# Antibody Fv against a bacterial imine deaminase

An arginine on a β-strand was the most distinctive feature of this site: a fixed positive charge with a tyrosine two residues along and mostly neutral surface around it. The target was reactive intermediate/imine deaminase from a bacterium, and the binder was an antibody Fv. Everything here about structure or binding came from a prediction model; nothing was tested at the bench.

Target sequence: MKFLRTSSTFPFSAAVIHSGRTMEAVLTGIPPGGNAPVAGGADAEMREIFRQYDELLKQAGVDRTAVVSVRLYLQEVVRDIAKVNQVYREYFDNHPPNRRAYGVDLQTGMLVEAAIVAELP

Starting design, heavy (H:) then light (L:) chain: VH: QVQLVQSGAEVKKPGASVKVSCKASGYTETLFQVSWVRQAPGQGIEWMGWINPDLGKTNYAQKVQGRVTMTTDRSTSTAYMDLRSLRSDDTAVYYCARKELELDWDGTPKEVTDVWGQGTTVTVSS VL: DVVMTQSPLSLPVTLGQPASISCRSSQSLSQNSGSNSLNWFQQRPGQSPRRLIYKVSNRDSGVPDRFSGSGSGTDFTLKISRVEAEDVGFYYCMQRVQGLSTFGGGTKVEIK

The two are predicted to dock like this:
């Protein structure tokens, strides 16, 4: 089991590789070392999530085509889903993974959080 | 369709702990955010917190912060609420609930959930 | 520290007549993340609560159209256009400020 981007301040890691076959990641729009999500709304938060995720993919030695599932959690899902989908479509282009999107309560200040699973060789 | 089934009534003494379970049945089994509320006899509803096991996150009401722990067991699709250092004013009916809105890609509602457990009576008496 | 105040606490009504329940928040809800995040719940005698209205005025699935919600800022109202026997019970407003929820004290609706 391998832990990626373990916080020196908080009791969590950005991603965990377990069983040597999958990488499970939970990400927010809070930049590493930051204390608040990036400004600019849900699309800005989604872009920051994907920026962080690209760094995790690089460390894992795979690319975006390894992603098998994405679960999106939005504070204002009805308001924001179209903007988030635009960023999402740009990111995955011709290789969209399985996806589900939910409206739920998130921690104060967050508009988007993502749980992402990738398959590793 | 979807049901939330809670554990049975509990009688506890002050200072003890209680752990209430909330099991999802039907086909919603693998992933859900669960909220917990309670209702003292003759009183209104009080929110206690939520857990999202997929995100690995919890959020607790300030009144119970430090005394409550919410957990899940994904293999059994069960959520738990553990309340410690019980006091007589913790006597209440405890409810779990799943309330979420799932959208399809095109933004149309796929599933709108408002499902509540049957309630668990916890009595704290000396 | 949002406080939700309901009035009246008890509302005896005649069958077929309208009923109106008021909910006031100590802070404007339109200034919080998530816009007007005011919900209404019904609890029939001996039953678990159920959501009637979300985001001020949207009826939840299966909720009769005799129920309507309105309001903004600090003042919100639930109306029942024609009270039926099955409407007896408690009604609660609830605000949701991103991750934190607060219920009102409740209003008992009963047939006189």
């Amino acid at each position: 089991m391998k832990f990626l981007r373990t916080s020196s301040t908080f009791p969590f890691s950005a991603a965990v590789i377990h069983s040597g076959r999958t990488m499970e990641a939970v990400l927010t729009g809070i930049p590493p070392g930051g204390n608040a999500p990036v400004a600019g709304g849900a699309d800005a938060e989604m872009r920051e999530i994907f920026r962080q995720y690209d760094e995790l993919l690089k460390q894992a030695g795979v690319d975006r085509t390894a992603v098998v599932s994405v679960r999106l959690y939005l504070q204002e899902v009805v308001r924001d889903i179209a903007k988030v989908n635009q960023v999402y479509r740009e990111y995955f282009d011709n290789h969209p993974p399985n996806r589900r999107a939910y409206g739920v309560d998130l921690q104060t200040g967050m508009l988007v959080e993502a749980a992402i699973v990738a398959e590793l060789p | 369709q979807v049901q939330l089934v809670q554990s049975g009534a509990e009688v506890k003494k002050p200072g003890a702990s209680v752990k209430v379970s909330c099991k999802a049945s039907g086909y919603t089994e693998t992933l859900f955010q669960v909220s917990w509320v309670r209702q003292a006899p003759g009183q209104g509803i009080e929110w206690m917190g939520w857990i999202n096991p997929d995100l690995g996150k919890t959020n607790y009401a300030q009144k119970v912060q430090g005394r409550v722990t919410m957990t899940t067991d994904r293999s059994t699709s069960t959520a738990y609420m553990d309340l410690r250092s019980l006091r007589s004013d913790d006597t209440a009916v405890y409810y779990c609930a799943r309330k979420e809105l799932e959208l399809d890609w095109d933004g149309t509602p796929k599933e709108v959930t408002d499902v509540w457990g049957q309630g668990t009576t916890v009595t704290v008496s000396s | 520290d949002v406080v939700m105040t309901q009035s009246p606490l008890s509302l005896p009504v005649t069958l077929g007549q309208p009923a109106s329940i008021s909910c006031r928040s100590s802070q404007s809800l339109s200034q919080n993340s998530g816009s007007n995040s005011l919900n209404w719940f019904q609890q029939r005698p001996g039953q678990s609560p159920r959501r009637l209205i979300y985001k001020v005025s949207n009826r939840d699935s299966g909720v009769p159209d005799r129920f309507s919600g309105s309001g903004s800022g600090t003042d919100f109202t639930l109306k029942i256009s024609r009270v039926e026997a099955e409407d007896v019970g408690f009604y609660y407003c609830m605000q949701r400020v991103q991750g934190l929820s607060t219920f009102g004290g409740g209003t008992k609706v009963e047939i006189k």

## The site and the starting interface

Residues were counted sequentially along each chain, so antibody numbers do not follow a standard scheme. The arginine was target Arg100, and H:Glu102 formed a salt bridge with it while lying against target Tyr102. H:Trp50 covered the loop at target Asp105, Leu106 and Gln107. H:Leu55 sat over target Val26, Tyr73 and Glu113, and H:Trp105 lay among target Asn85, Tyr88 and Arg99. This design was the first baseline.

## The Arg100 strand and the Tyr88 helix

Trial 1 tested H:W50L/H:E100R/H:E102D. What happened to predicted binding was that it went down, by a large margin, and the baseline stood. H:Trp50 had covered the Asp105 loop, H:Glu102 had paired with target Arg100, and H:Glu100 had only grazed target Tyr102. The variant gave no reliable pose, so its new contacts could not be read. Leucine's smaller size at 50 may have contributed, but the three mutations were not separated.

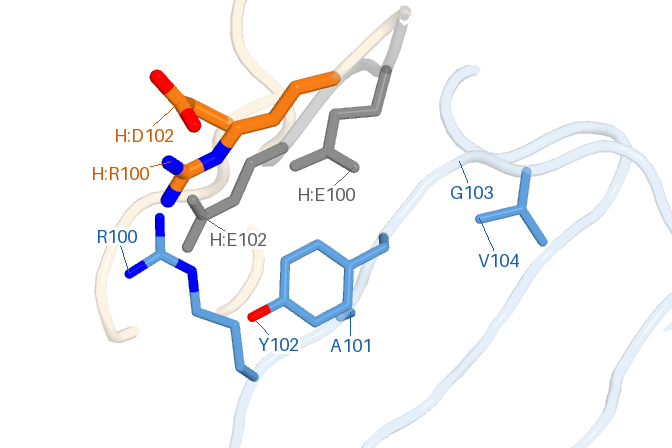
H:E102D and H:E100R beside target Arg100, Tyr102 and Val104, with old side chains in gray, new ones in orange and target residues in blue. Throughout, dashed lines are the polar contacts of just the one model drawn; the discussion ignores those that don't recur across predictions.

Trial 2 tested H:W105M. Effect on predicted affinity: none expected, and the baseline stood. The backbone of residue 105 still hydrogen-bonded to target Asn85 and now also to Arg89, while the methionine side chain kept touching target Tyr88 and Arg99. Both side chains are large and mostly nonpolar, which probably explains the tolerance.

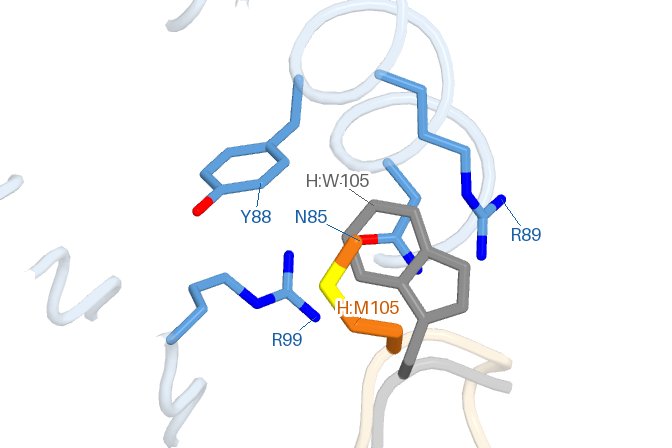
H:W105M beside target Asn85, Tyr88, Arg89 and Arg99.

## The Tyr73 and Glu113 strands

Trial 3 tested H:L31D/H:L55V/L:G34V. For binding to the target, the combination was predicted to be harmful, and strongly so; the baseline stood. H:Leu31 had rested on target Arg71, H:Leu55 on target Val26, Tyr73 and Glu113, and L:Gly34 had lain at the edge near target Glu76. No dependable pose emerged. Valine's smaller size at 55 may have left Tyr73 less covered, though any of the three could have been responsible.

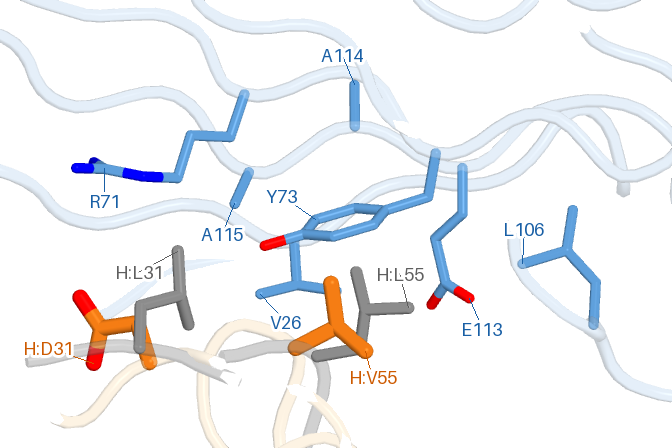
H:L55V and H:L31D beside target Val26, Arg71, Tyr73 and Glu113.

Trial 4 tested H:L55I/H:W105D/L:Q98N. Predicted binding went down, again by a large margin, and the baseline stood. The starting residues had covered Tyr73 (H:Leu55), lain against Tyr88 (H:Trp105) and made a backbone hydrogen bond to target Thr108 (L:Gln98). The variant's pose was not trustworthy. Aspartate lacks the nonpolar bulk that both tryptophan and methionine offered at 105, a possible reason that the grouping left unproven.

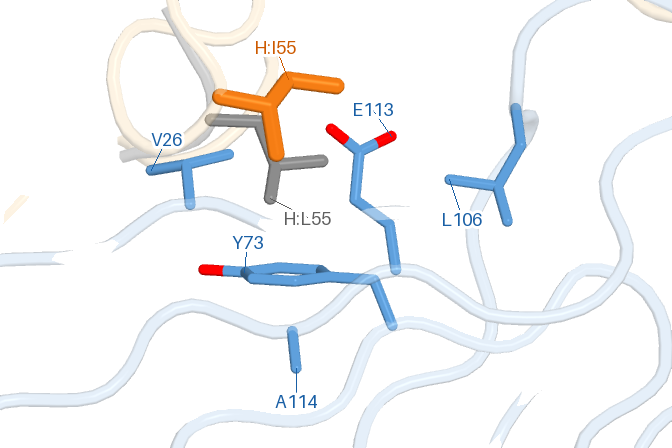
H:L55I, laid onto the earlier design's pose, beside target Val26, Tyr73 and Glu113.

Trial 5 tested H:W50F/H:W105F/L:G34P. Effect on predicted affinity: detrimental, by a wide margin, so the baseline stood. Once more the model could not settle on a pose. Position 105 had accepted methionine in trial 2, so suspicion leaned toward 50, where phenylalanine is smaller than tryptophan, or toward the proline. The trial could not choose between them.

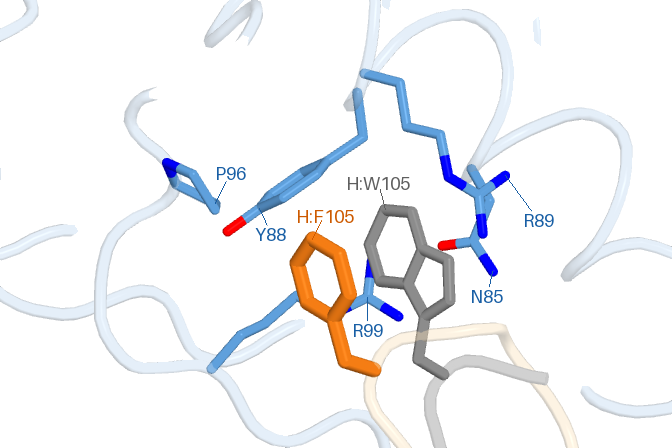
H:W105F beside target Asn85, Tyr88, Arg89 and Arg99.

## The Val77 helix and its neighbors

Trial 6 tested H:L103V/L:Q98N. For binding to the target, the pair was predicted to be beneficial, and it became the baseline. H:Val103 gave up contact with target Val78 and Ile81 but stayed on Val77, added Ala101 and kept its backbone-to-backbone hydrogen bond there. L:Asn98 kept its backbone bond to Thr108 and now touched that residue too. H:Lys110 no longer sat close to target Arg100, and easing that repulsion may have helped. Neither mutation could be credited alone.

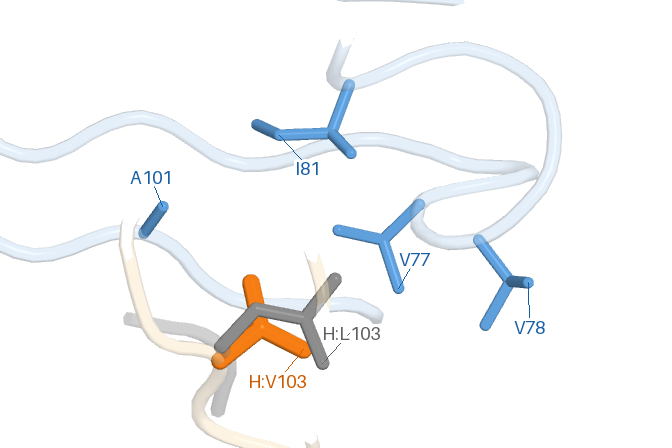
H:L103V beside target Val77, Val78, Ile81 and Ala101.

Trial 7 tested H:K57R/L:S35V. Predicted binding stayed put, and so did the baseline. H:Arg57 kept lysine's salt bridge with target Glu113 and gained some packing there. L:Val35 lost serine's hydrogen bond to target Glu76, since its side chain is nonpolar. The gain and the loss may have canceled, or neither may have mattered much.

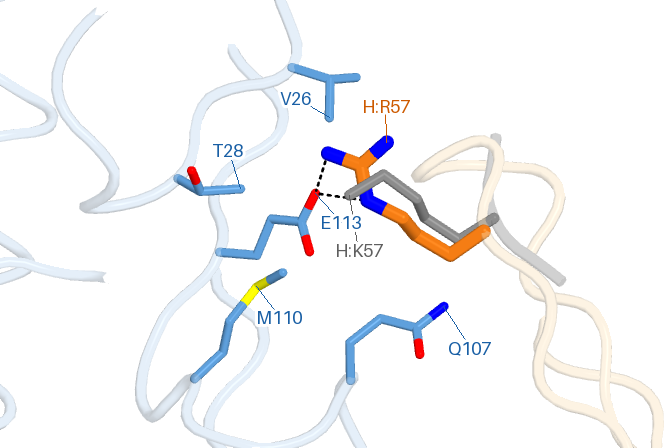
H:K57R beside target Val26, Thr28, Gln107 and Glu113.

Trial 8 tested H:F32I/H:L101F. Effect on predicted affinity: detrimental, and the baseline stood. H:Phe32 had made no lasting contact, whereas isoleucine met target Tyr73 and Tyr102. H:Phe101 stayed on Val77, added Gly103 and kept its backbone-to-backbone bond to Gly103. These contacts looked at least as good as before, so they did not explain the fall.

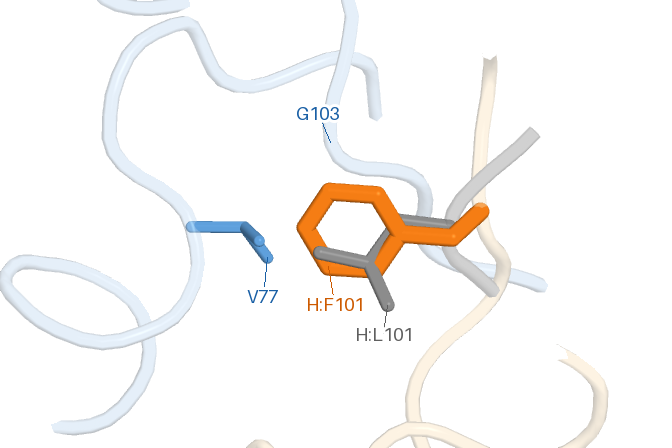
H:L101F beside target Val77 and Gly103.

Trial 9 tested H:N52L/H:K57R/H:L101F. For binding to the target, the set was predicted to be beneficial, and it became the baseline. H:Asn52 had made little contact; leucine settled against target Val104, a natural match between nonpolar side chains. H:Arg57 held Glu113, and H:Phe101 again met Val77 and Gly103. Elsewhere, H:Lys99 gained a salt bridge with Asp105, while L:Lys55 lost one with Glu76. The credit belonged to the set, not to any one member.

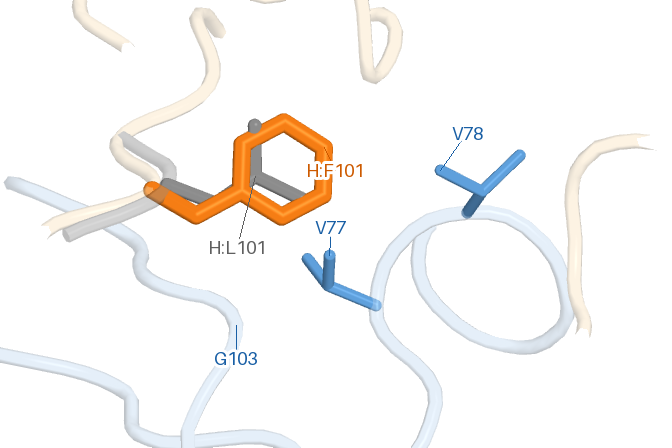
H:L101F beside target Val77, Val78 and Gly103.

## The second heavy loop at Val104 and Arg71

Trial 10 tested H:L52M. Predicted binding went down by a large margin, and the baseline stood. Methionine still touched Val104 and even reached Tyr73. H:Asn59 lost its contact with Gln107, and L:Arg96 lost a hydrogen bond to the Gln75 side chain. Those modest losses did not account for so large a drop.

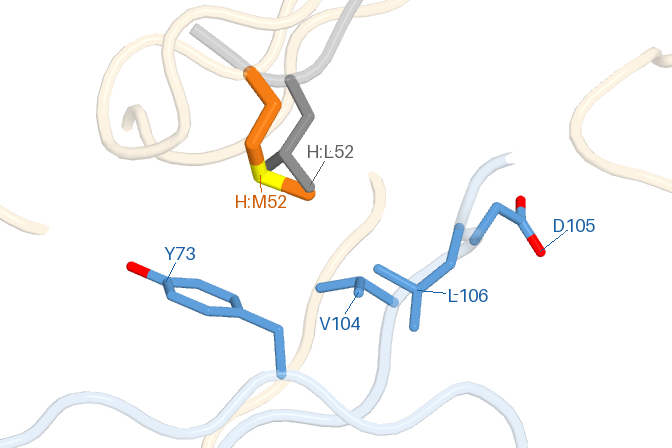
H:L52M beside target Tyr73, Val104, Asp105 and Leu106.

Trial 11 tested H:E29D/H:D54E/L:Q31N. Effect on predicted affinity: beneficial, and the set became the baseline. H:Asp54 had held a salt bridge with target Arg71 and a hydrogen bond to Tyr73; glutamate kept the charge but only lay against Tyr73. Positions H:29 and L:31 had no lasting target contact before or after. The contacts therefore did not explain the gain, and it could not be assigned to one mutation.

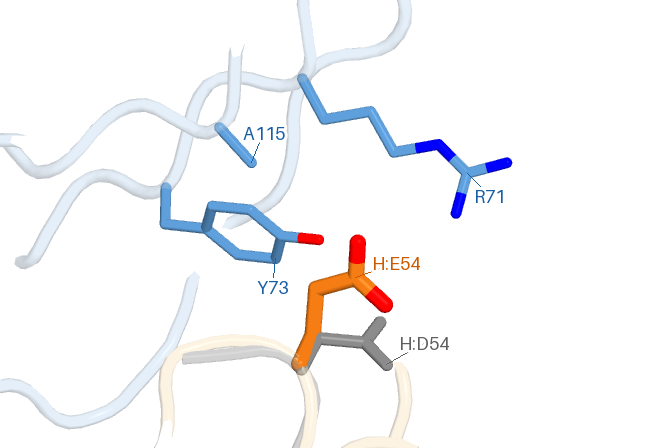
H:D54E beside target Arg71, Tyr73 and Ala115.

## Tyr102 and the Asp105 loop

Trial 12 tested H:E100L. For binding to the target, this single mutation was predicted to be beneficial, and it became the baseline. Glutamate had only brushed target Tyr102, while leucine rested firmly against it. A nonpolar side chain probably suited the aromatic ring better than a charged one.

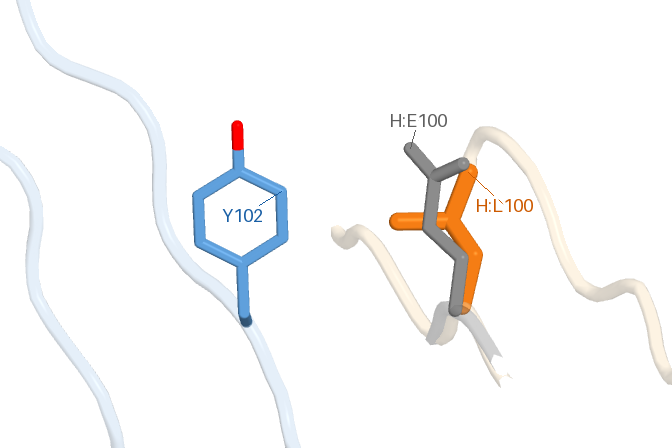
H:E100L beside target Tyr102.

Trial 13 tested H:K99Q/L:S37T/L:G99Y. Predicted binding stayed put, and the baseline was kept. L:Tyr99 spread over target Gln75 and the stretch from Leu106 to Met110, with a side-chain hydrogen bond to the Met110 backbone. Against that, neutral H:Gln99 lost lysine's salt bridge with Asp105, and L:Arg96 lost its bonds to Gln75. L:Thr37 made no steady contact. Gains and losses may have balanced.

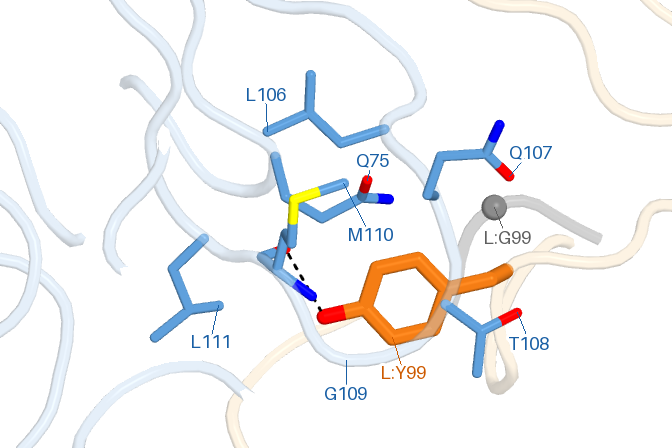
L:G99Y beside target Gln75, Leu106, Gln107, Thr108 and Met110.

Trial 14 tested H:F32L/H:Q33L. Effect on predicted affinity: detrimental, and the baseline stood. H:Phe32 had by now been lying on Tyr102, and the H:Gln33 side chain had hydrogen-bonded to the Asp105 backbone. Both leucines lost their contacts, the pose shifted, and H:Trp50 came away from Leu106 and Gln107. Leucine's side chain cannot replace glutamine's hydrogen bond, a likely part of the cause.

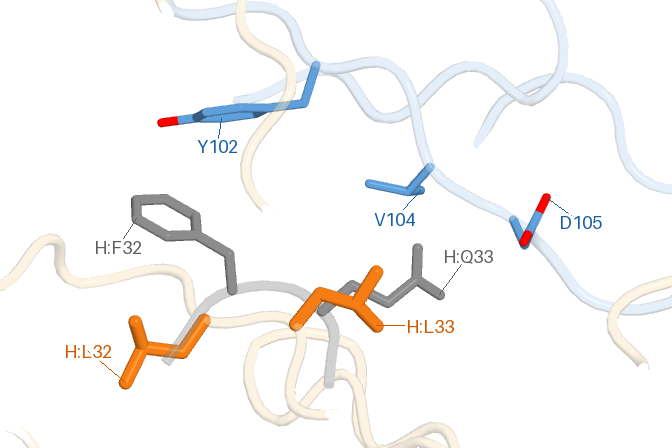
H:F32L and H:Q33L beside target Tyr102, Val104 and Asp105.

Trial 15 tested H:L100F/L:S35G. For binding to the target, the pair was predicted to be inconsequential, and the baseline stood. Phenylalanine met Tyr102 much as leucine had, presumably because both are nonpolar. L:Gly35 lost serine's hydrogen bond to Glu76, while L:Lys55 regained its salt bridge there.

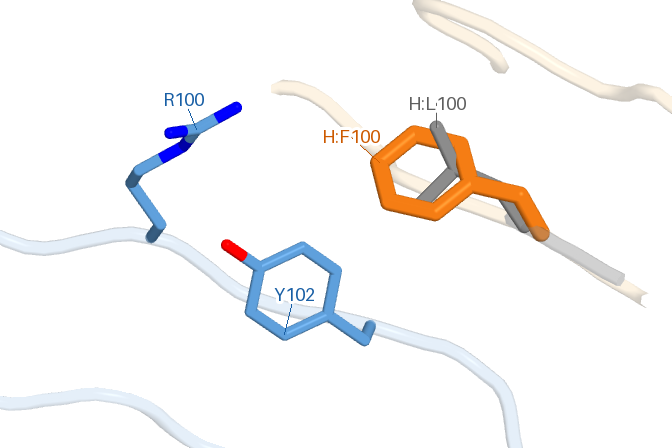
H:L100F beside target Arg100 and Tyr102.

## The best design

The baseline set in trial 12 remained the overall best, and it was predicted to bind far better than the starting design. It carried H:E29D/H:N52L/H:D54E/H:K57R/H:E100L/H:L101F/H:L103V and L:Q31N/L:Q98N.

Final design, heavy then light chain: VH: QVQLVQSGAEVKKPGASVKVSCKASGYTDTLFQVSWVRQAPGQGIEWMGWILPELGRTNYAQKVQGRVTMTTDRSTSTAYMDLRSLRSDDTAVYYCARKLFEVDWDGTPKEVTDVWGQGTTVTVSS VL: DVVMTQSPLSLPVTLGQPASISCRSSQSLSNNSGSNSLNWFQQRPGQSPRRLIYKVSNRDSGVPDRFSGSGSGTDFTLKISRVEAEDVGFYYCMQRVNGLSTFGGGTKVEIK

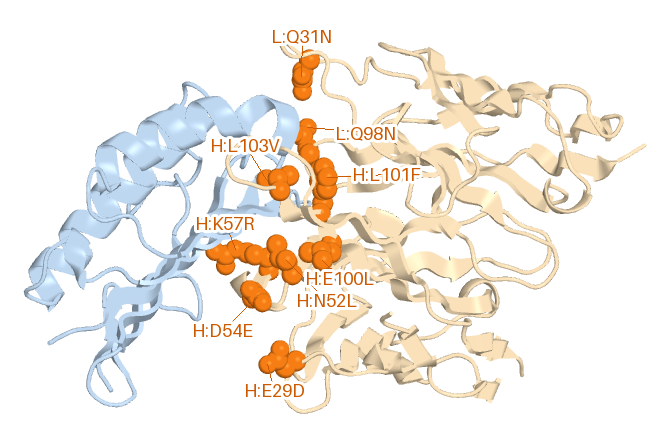
The whole final complex, with the target in pale blue, the binder in pale orange and the side chains that differ from the start as orange spheres.

## What this target wants from a binder

The predictions favored a heavy chain that carried most of the interface. Opposite Tyr102, they favored a nonpolar side chain at H:100, where leucine beat glutamate on its own and phenylalanine did about as well in a pair. At H:52, leucine against Val104 was clearly preferred to methionine, for reasons the contacts did not show.

Tryptophan at H:50 and leucine at H:55 looked worth keeping, since every replacement fell sharply, though always in company. H:105 accepted methionine; aspartate and phenylalanine appeared there only in failing groups. H:Phe32 and H:Gln33 also looked worth keeping, but were never tested apart from other changes.

Charge seemed to matter at the edges: an acid at H:102 for Arg100, and lysine or arginine at H:57 for Glu113. The salt bridge to Arg71 from H:54 appeared dispensable. Valine at H:103 and phenylalanine at H:101 were part of winning sets, although the latter also appeared in a losing one.

The light chain looked more forgiving at L:35, where valine and glycine both came in neutral pairs. The predictions gave reason to avoid shrinking H:50 and losing the polar side chain at H:33, and to be wary of valine or proline at L:34, which appeared only in failing groups.